# Side-chain swaps in a nanobody directed at a LigA subunit domain

The surface this nanobody covers is mostly helical, with hydrophobic side chains set among a few polar groups and short loops. It belongs to an extradiol ring-cleavage dioxygenase LigAB LigA subunit domain-containing protein from Alphaproteobacteria. All structures and binding effects described here are predictions, and none has been measured.

Target sequence: MTQIATERALWDVTSGPDKIQQYMADPDAFLAPYGMSDEEKALMKEKNVKALADQGHSHMLLMLFFVAVSGGFSALPEYLGALNGPAQ

Starting nanobody (VHH, 121 residues): QVQLQESGGGLVQAGGSLRLSCAASGRTSSIAITGWYRQAPGKERELVATIAINGLIEYADSVRGRFTIARDNAKNTVYLQMNSLNPEDTAVYYCNAWVYRSSSNPFYEYWGQGTQVTVSS

Predicted structure:
Amino acid sequence: MTQIATERALWDVTSGPDKIQQYMADPDAFLAPYGMSDEEKALMKEKNVKALADQGHSHMLLMLFFVAVSGGFSALPEYLGALNGPAQ
Amino acid sequence: QVQLQESGGGLVQAGGSLRLSCAASGRTSSIAITGWYRQAPGKERELVATIAINGLIEYADSVRGRFTIARDNAKNTVYLQMNSLNPEDTAVYYCNAWVYRSSSNPFYEYWGQGTQVTVSS
């Protein structure tokens, strides 16, 4: 029952440069107020967009999150590669 | 399934301004990111500015403070306002879009044909 919380967190990280900076400086503090599972928090911190997508999270939100925390939109090919990573 | 048409290029004196337009047609509701790239003769194509569907904007350091990207969703058009132009801004400017398609092939990249911007000293 944490899918809505995780998608709210994904959206909020990407809502502006200040939020991106807050998240990058201390992801645990940023994620603490959301009702996310420890697994979902770990997946976000690891940038494991493949696993988050497999859990049914929005590809659009995951792409925006990934590029925001990976140095900008030039990272989009890396995001596509991460989605095609090995199955767990 | 997405077509991009650039306009607004031309010749301008240093210190001048131009506004580029990128009109999108087709399945525009799935566009995630629209951006401007530029390529000067003999150089690699480089990012100028991007705007994402959630409103996040990114600028290259060389244009920050001089160029502004904006989107008009009603017209499916992205604008690049270029102020304080200098000869180093001379290039072909390309509109680019990343479009969400499906979970198995999530994003496709589309390019316009380019519009020439020439800044004379």

Residues are numbered sequentially along each chain, without an antibody numbering scheme. The binder's three recognition loops are CDR1, CDR2 and CDR3. Each trial makes its swaps in the parent sequence, meaning the best design so far, and is compared with it.

## Trial 1: p.Ile53Thr and p.Asn54Gln

With these CDR2 swaps, computed binding goes down. In the parent sequence, Ile53 rests on target Met60 and Leu64, while Asn54 lies against target Trp11 and Leu64 and hydrogen-bonds to Thr14. The variant cannot be placed reliably. Threonine may be too polar for its neighbours, or glutamine too long for the hydrogen bond.

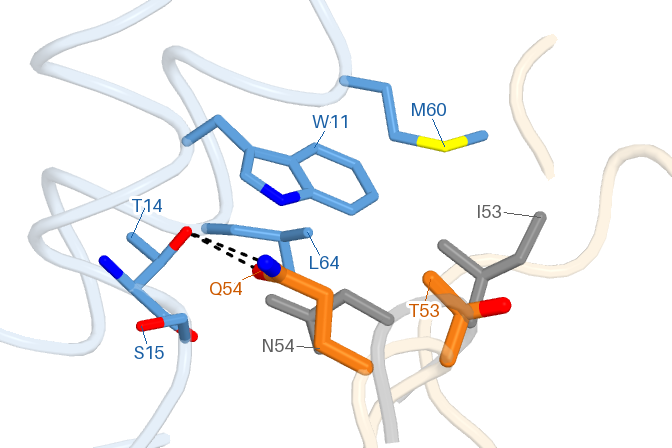
Swaps p.Ile53Thr and p.Asn54Gln, with old side chains gray, new ones orange, and target residues including Trp11, Thr14, Met60 and Leu64 blue. The close-ups each come from a single predicted structure, whose polar contacts are dashed; some don't hold up in repeat predictions, and the text doesn't count them.

## Trial 2: p.Ser30Arg and p.Asn54Tyr

Computed binding falls, and the binder's position becomes uncertain. Ser30 in CDR1 only grazes target Met60, whereas Asn54 has a polar partner in target Thr14. A tyrosine ring might crowd that site, although the long, charged arginine could also contribute.

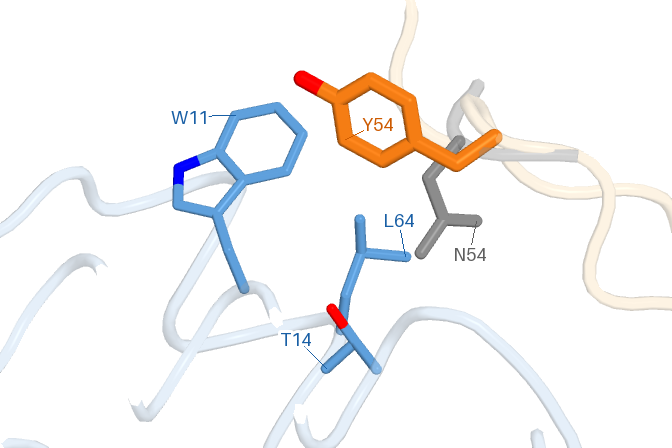
Swap p.Asn54Tyr beside target Trp11, Thr14 and Leu64.

## Trial 3: p.Pro106Ser and p.Glu109Asn

These CDR3 swaps leave computed binding about level. Pro106 sits against target Leu83, while serine merely brushes target Pro86. Binder position 109 makes no lasting contact with either side chain, and binder Asn105 gains one with target His59. The proline contact appears replaceable, but the parent sequence is kept.

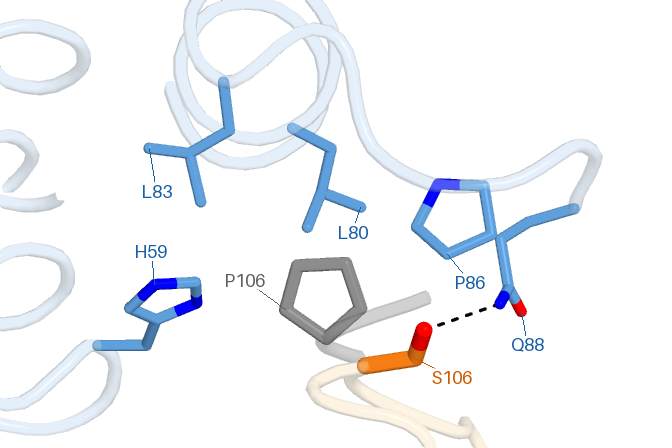
Swap p.Pro106Ser with target His59, Leu83 and Pro86.

## Trial 4: p.Tyr100Asp and p.Ser103Thr

This CDR3 pair sends computed binding down. In the parent sequence, Tyr100 leans on target His59 and Ser103 just reaches it; the variant has no dependable binding geometry. Replacing a broad ring with a short carboxylate plausibly removes useful packing, though the threonine's effect cannot be separated.

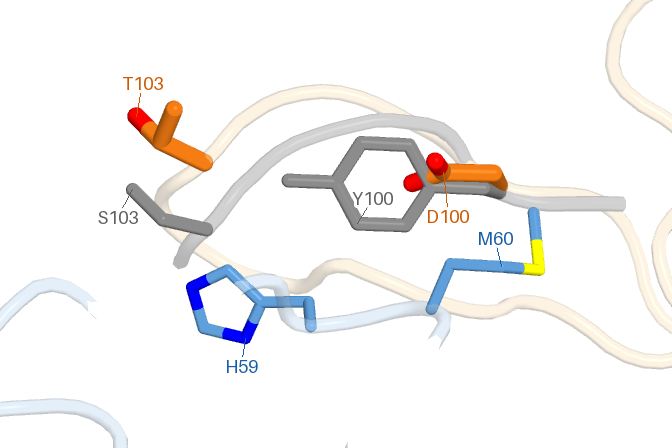
Swaps p.Tyr100Asp and p.Ser103Thr near target His59 and Met60.

## Trial 5: p.Ile53Val and p.Pro106Gly

Computed binding hardly moves. The shorter Val53 only skims target Met60 and Leu64, and Gly106 gives up the contact with target Leu83. New contacts may compensate, as binder Leu56 meets target Ala68 and binder Asn105 meets target His59. Neither swap is carried forward.

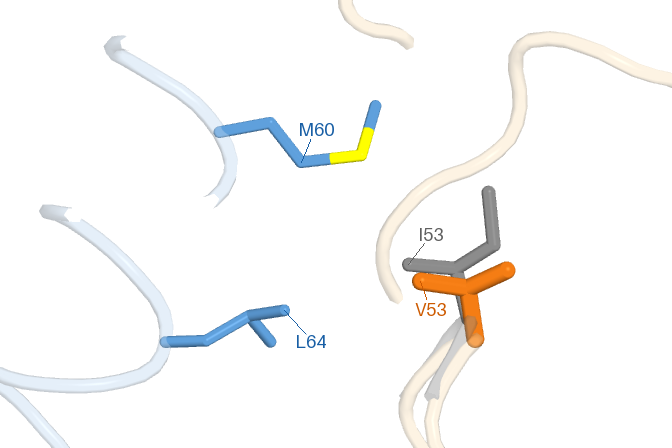
Swap p.Ile53Val facing target Met60 and Leu64.

## Trial 6: p.Asn54Asp and p.Phe107Gln

Here computed binding drops, and no trustworthy complex emerges. Phe107 in CDR3 lies among target Met63, Tyr79 and Leu80, a hydrophobic setting that probably suits glutamine poorly. Aspartate preserves the shape of binder Asn54, but loses its hydrogen-bond donor and brings a charge near target Trp11 and Leu64.

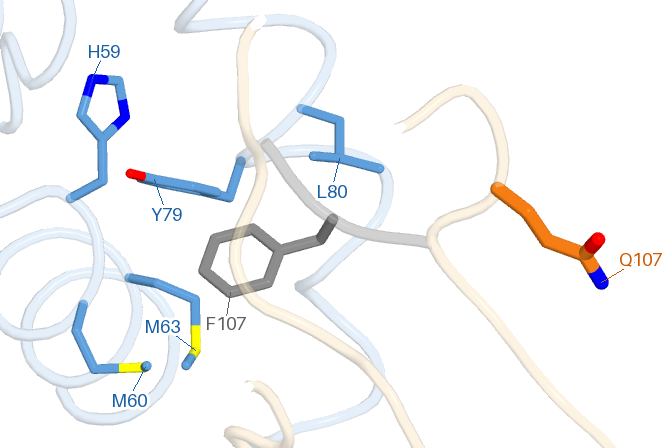
Swap p.Phe107Gln, laid onto the earlier design's pose, with target Met63, Tyr79 and Leu80.

## Trial 7: p.Thr50Val and p.Glu58Ser

The two CDR2 swaps lower computed binding. Both original residues touch target Phe73, and Glu58 also lies along target Gly72 and hydrogen-bonds to the Phe73 backbone. The variant's placement is unresolved. Since valine nearly matches threonine in shape, serine's short reach seems the likelier problem.

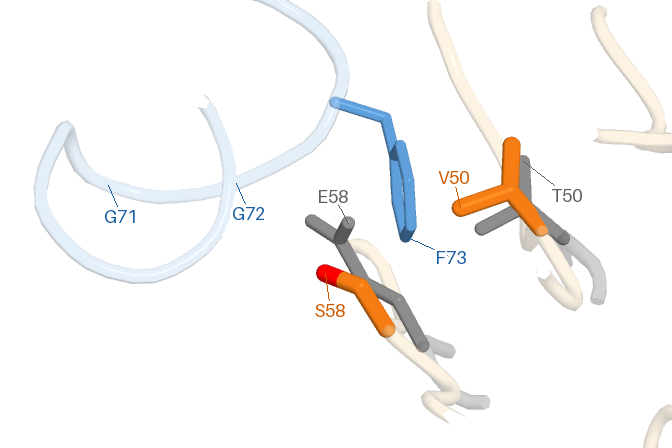
Swaps p.Thr50Val and p.Glu58Ser beside target Gly72 and Phe73.

## Trial 8: p.Trp98Phe and p.Phe107Trp

Computed binding goes up with this exchange of CDR3 rings. Phe98 keeps the tryptophan's contacts with target Leu76 and Leu80 and adds Met63. Trp107 retains target Met63, Tyr79 and Leu80, extends to His59 and Met60, and hydrogen-bonds to Tyr79, which phenylalanine's side chain cannot do. Elsewhere, binder Ile33 gains target Leu76 and binder Pro106 leaves Leu83.

The larger ring seems better placed at 107, though the swaps are tested only together. Both enter the parent sequence.

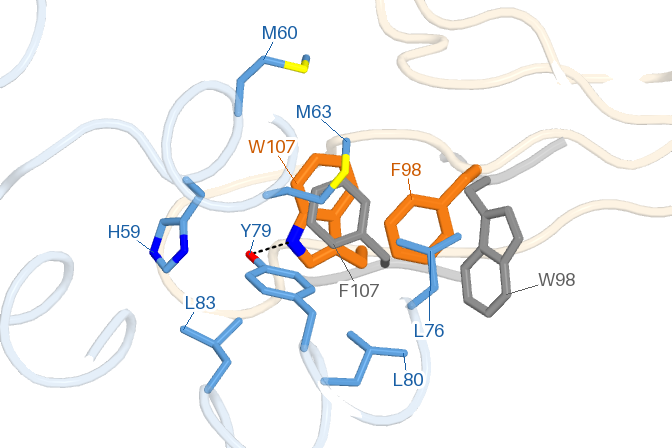
Swaps p.Trp98Phe and p.Phe107Trp among target His59, Met60, Met63, Leu76, Tyr79 and Leu80.

## Trial 9: p.Asn54Tyr and p.Tyr100Phe

The result is a fall in computed binding, with no reliable placement. Asn54 in the parent sequence hydrogen-bonds to both the side chain and backbone of target Thr14, an arrangement tyrosine is unlikely to copy. Phe100 retains a ring that could meet target His59, so suspicion falls more on binder position 54.

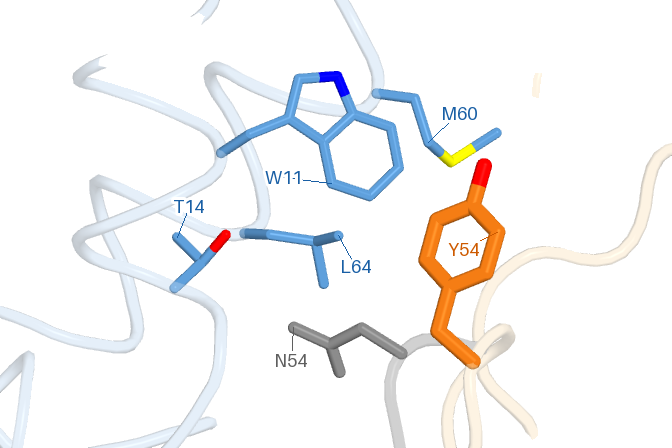
Swap p.Asn54Tyr with target Trp11, Thr14, Met60 and Leu64.

## Trial 10: p.Ala32Phe and p.Ile33Lys

Computed binding goes down sharply after these CDR1 swaps. Ala32 fits against target Met60, and Ile33 against target Met63, Phe73 and Leu76. The variant has no credible pose to inspect, but phenylalanine may overfill the alanine's space, and lysine would put a charge among nonpolar side chains.

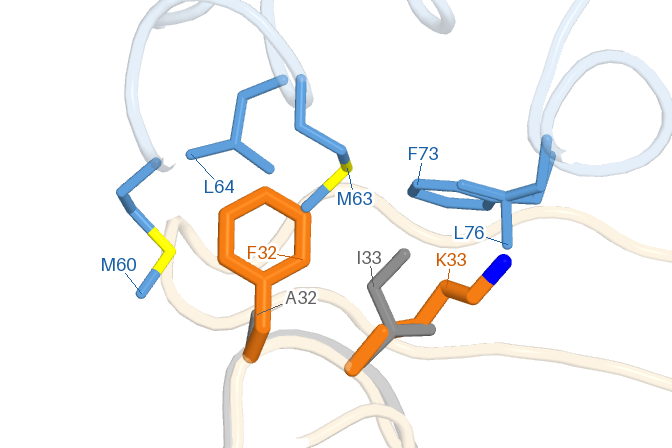
Swaps p.Ala32Phe and p.Ile33Lys, laid onto the earlier design's pose, with target Met60, Met63, Phe73 and Leu76.

## Trial 11: p.Asn54His and p.Glu58Ser

Computed binding declines. His54 still lies against target Trp11 and Leu64 but lacks the hydrogen bonds to Thr14. Ser58 barely reaches target Phe73, losing the backbone hydrogen bond and the Gly72 contact. Packing alone apparently does not replace these polar attachments of CDR2.

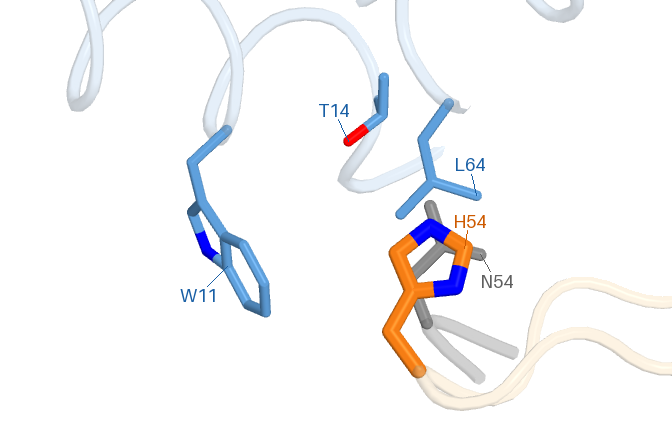
Swap p.Asn54His beside target Trp11, Thr14 and Leu64.

## Trial 12: p.Ala32Val and p.Trp107Phe

A steep drop in computed binding follows, and the binder cannot be positioned with confidence. Phenylalanine lacks the reach of Trp107 and its means of hydrogen-bonding to target Tyr79. Yet the starting design accommodates Phe107, albeit alongside Trp98, so crowding of target Met60 by the branched Val32 may also matter.

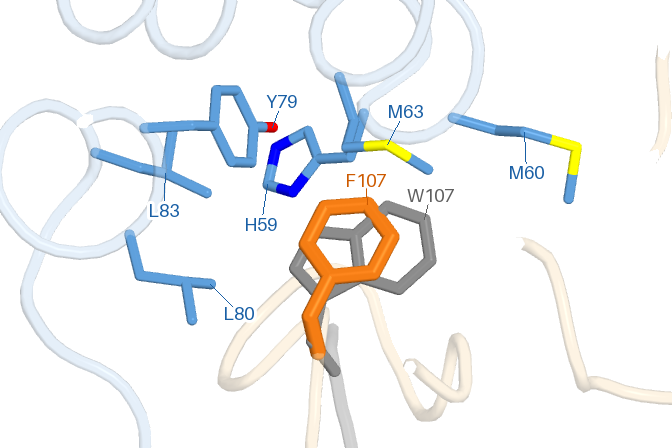
Swap p.Trp107Phe with target His59, Met60, Met63, Tyr79 and Leu80.

## Trial 13: p.Thr50Asp and p.Asn54Ser

These swaps cut computed binding heavily and leave the complex ill defined. Aspartate would set a charge where binder Thr50 meets the ring of target Phe73. Serine, although polar, may be too short to reproduce the hydrogen bonds of binder Asn54 to target Thr14.

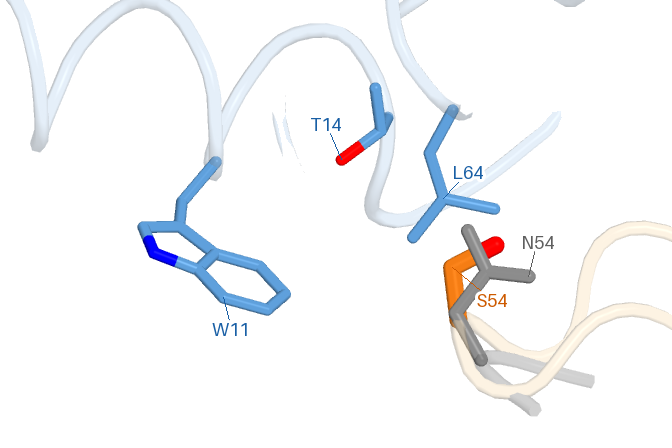
Swap p.Asn54Ser near target Trp11, Thr14 and Leu64.

## Trial 14: p.Leu56Met and p.Ser103Arg

With this pair, computed binding rises. Leu56 in CDR2 only brushes target Thr14, Ile20, Ala68 and Phe73, whereas the flexible methionine settles against Phe73. In CDR3, Arg103 keeps serine's backbone hydrogen bond to target His59, packs against target Gly56 and His59, and hydrogen-bonds to the backbone of target Ala53 and His57.

Arginine's length and multiple donors plausibly suit the backbone carbonyls around this loop. Either swap may contribute, and both join the parent sequence.

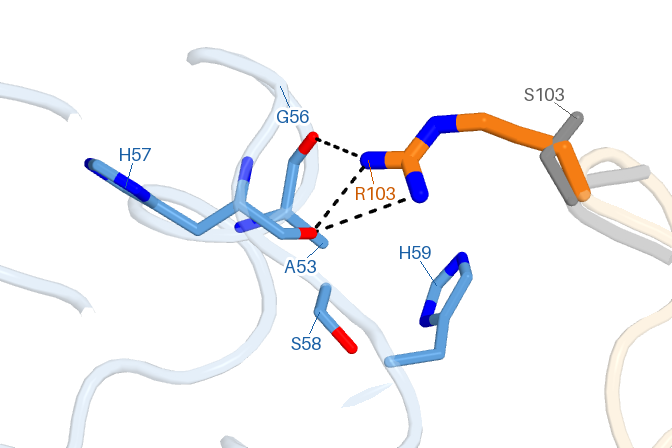
Swap p.Ser103Arg with target Ala53, Gly56, His57 and His59.

## Trial 15: p.Thr50Ile and p.Tyr100Val

Computed binding goes down. Ile50 maintains the contact with target Phe73, but Val100 meets target Met60 in place of His59. Binder Arg103 also loses target Gly56 and its hydrogen bond to Ala53, and binder Phe98 loses target Met63. The tyrosine ring may therefore help hold CDR3 in position.

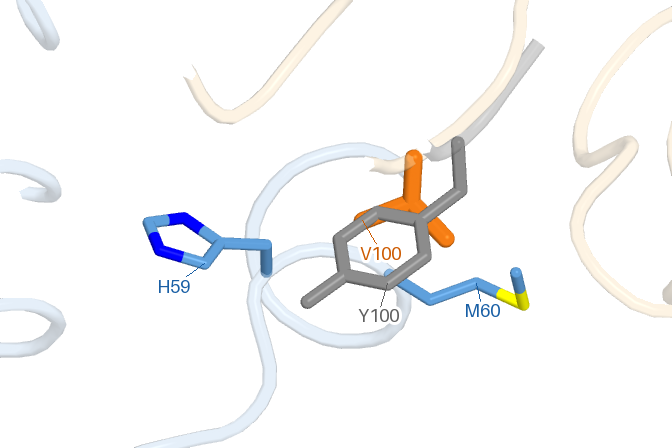
Swap p.Tyr100Val beside target His59 and Met60.

## Trial 16: p.Ala52Pro and p.Glu58Thr

The pair brings a large fall in computed binding. Ala52 rests on target Phe73, but proline only grazes Leu64. Thr58 scarcely reaches target Gly72 and Phe73 and loses the backbone hydrogen bond. Binder Met56 shifts from Phe73 to target Gly16 and Ile20, while binder Ile53 gains Met60. CDR2 seems to loosen around Phe73, perhaps partly because proline constrains its backbone.

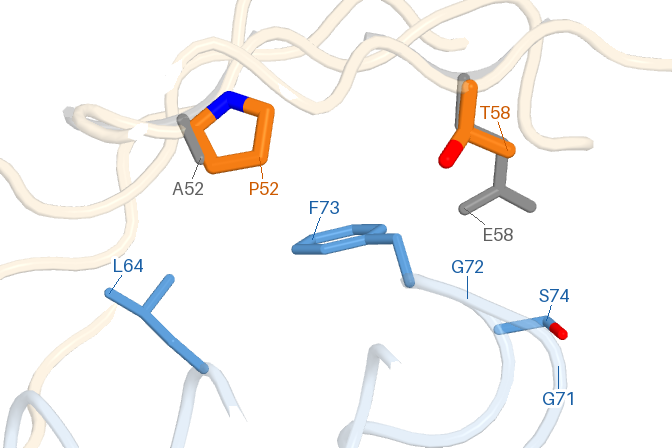
Swaps p.Ala52Pro and p.Glu58Thr with target Leu64, Gly72 and Phe73.

## Trial 17: p.Asn54Met and p.Phe98Tyr

Computed binding is lower. Met54 lies on target Trp11, whereas asparagine in this comparison lies on Leu64. Tyr98 keeps target Leu76 and Leu80 but loses Met63. Its hydroxyl may be unwelcome in these nonpolar surroundings, though the modest contact changes do not settle the cause.

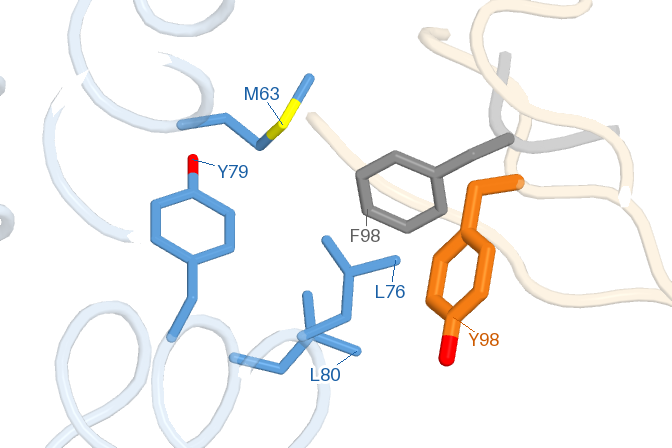
Swap p.Phe98Tyr among target Met63, Leu76, Tyr79 and Leu80.

## Trial 18: p.Arg103Tyr and p.Trp107Met

Computed binding plunges with these CDR3 swaps, and no reliable pose remains. Tyrosine is unlikely to reproduce arginine's hydrogen bonds to the backbone of target Ala53 and His57. Methionine is hydrophobic, but has neither tryptophan's broad face nor its donor for target Tyr79.

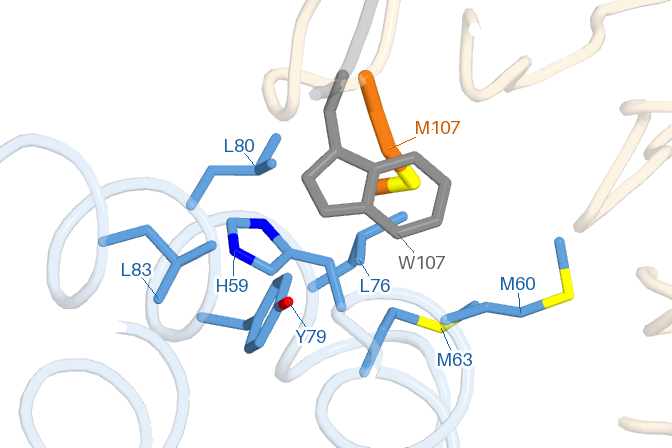
Swap p.Trp107Met with target His59, Met60, Met63, Tyr79 and Leu80.

## Trial 19: p.Ala32Gly and p.Ala52Tyr

Computed binding goes up markedly. Where Ala52 touches target Phe73, tyrosine spreads across target Met63, Leu64 and Val67 and hydrogen-bonds to the Phe73 backbone. Gly32 gives up alanine's packing on target Met60, only skimming it and Met63. Binder Tyr37 gains target Phe73, and binder Ile53 gains Met60 and Leu64; binder Met56 leaves Phe73, and binder Phe98 leaves Met63 and Leu80.

The tyrosine plausibly fills unused hydrophobic space while glycine makes room, but neither swap is tested alone. Both are kept.

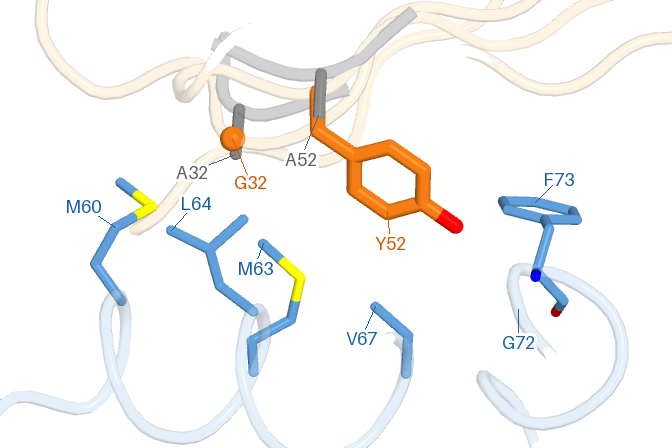
Swaps p.Ala32Gly and p.Ala52Tyr with target Met60, Met63, Leu64, Val67 and Phe73.

## The resulting design

The best design carries p.Ala32Gly, p.Ala52Tyr, p.Leu56Met, p.Trp98Phe, p.Ser103Arg and p.Phe107Trp. Its computed binding is far above that of the starting nanobody, and its interface is predicted with confidence.

Final sequence: QVQLQESGGGLVQAGGSLRLSCAASGRTSSIGITGWYRQAPGKERELVATIYINGMIEYADSVRGRFTIARDNAKNTVYLQMNSLNPEDTAVYYCNAFVYRSRSNPWYEYWGQGTQVTVSS

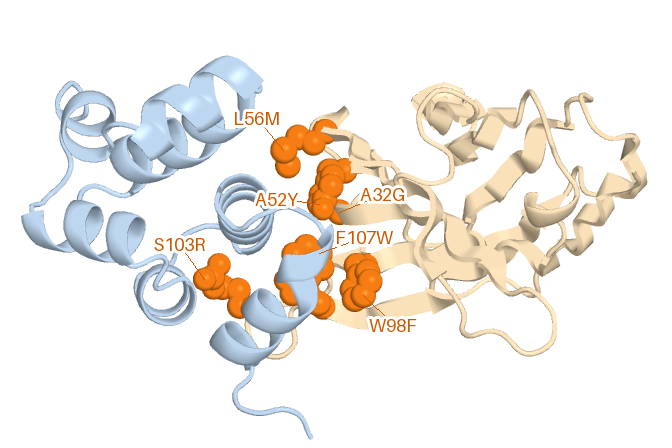
The whole final complex, with the target pale blue, the binder pale orange and side chains that differ from the start as orange spheres.

## What the target asks of a binder

The predictions favor hydrophobic coverage of the target's helices, secured by well-placed hydrogen bonds. Binder Tyr52 covers target Met63, Leu64 and Val67 and bonds to the Phe73 backbone, while binder Trp107 covers target Met60, Met63, Tyr79 and Leu80 and bonds to Tyr79. Target Phe73 is surrounded by uncharged binder side chains: Ile33, Thr50, Phe98 and the framework's Tyr37 and Leu47. Binder Ile53 and Met56 add nonpolar contact around target Leu64.

At the edges, the favored binder residues are asparagine at 54 for target Thr14, glutamate at 58 for the Phe73 backbone, a ring at 100 for target His59, and arginine at 103 for the backbone of target Ala53 and His57. Binder position 32 appears best kept small, whereas 106 and 109 tolerate the swaps tried.

The predictions argue against bulk at binder position 32, charge at 33 or 50, proline at 52, replacing Asn54, and shortening Glu58, Tyr100 or Trp107. Because every trial pairs two swaps, these preferences for individual positions remain inferences.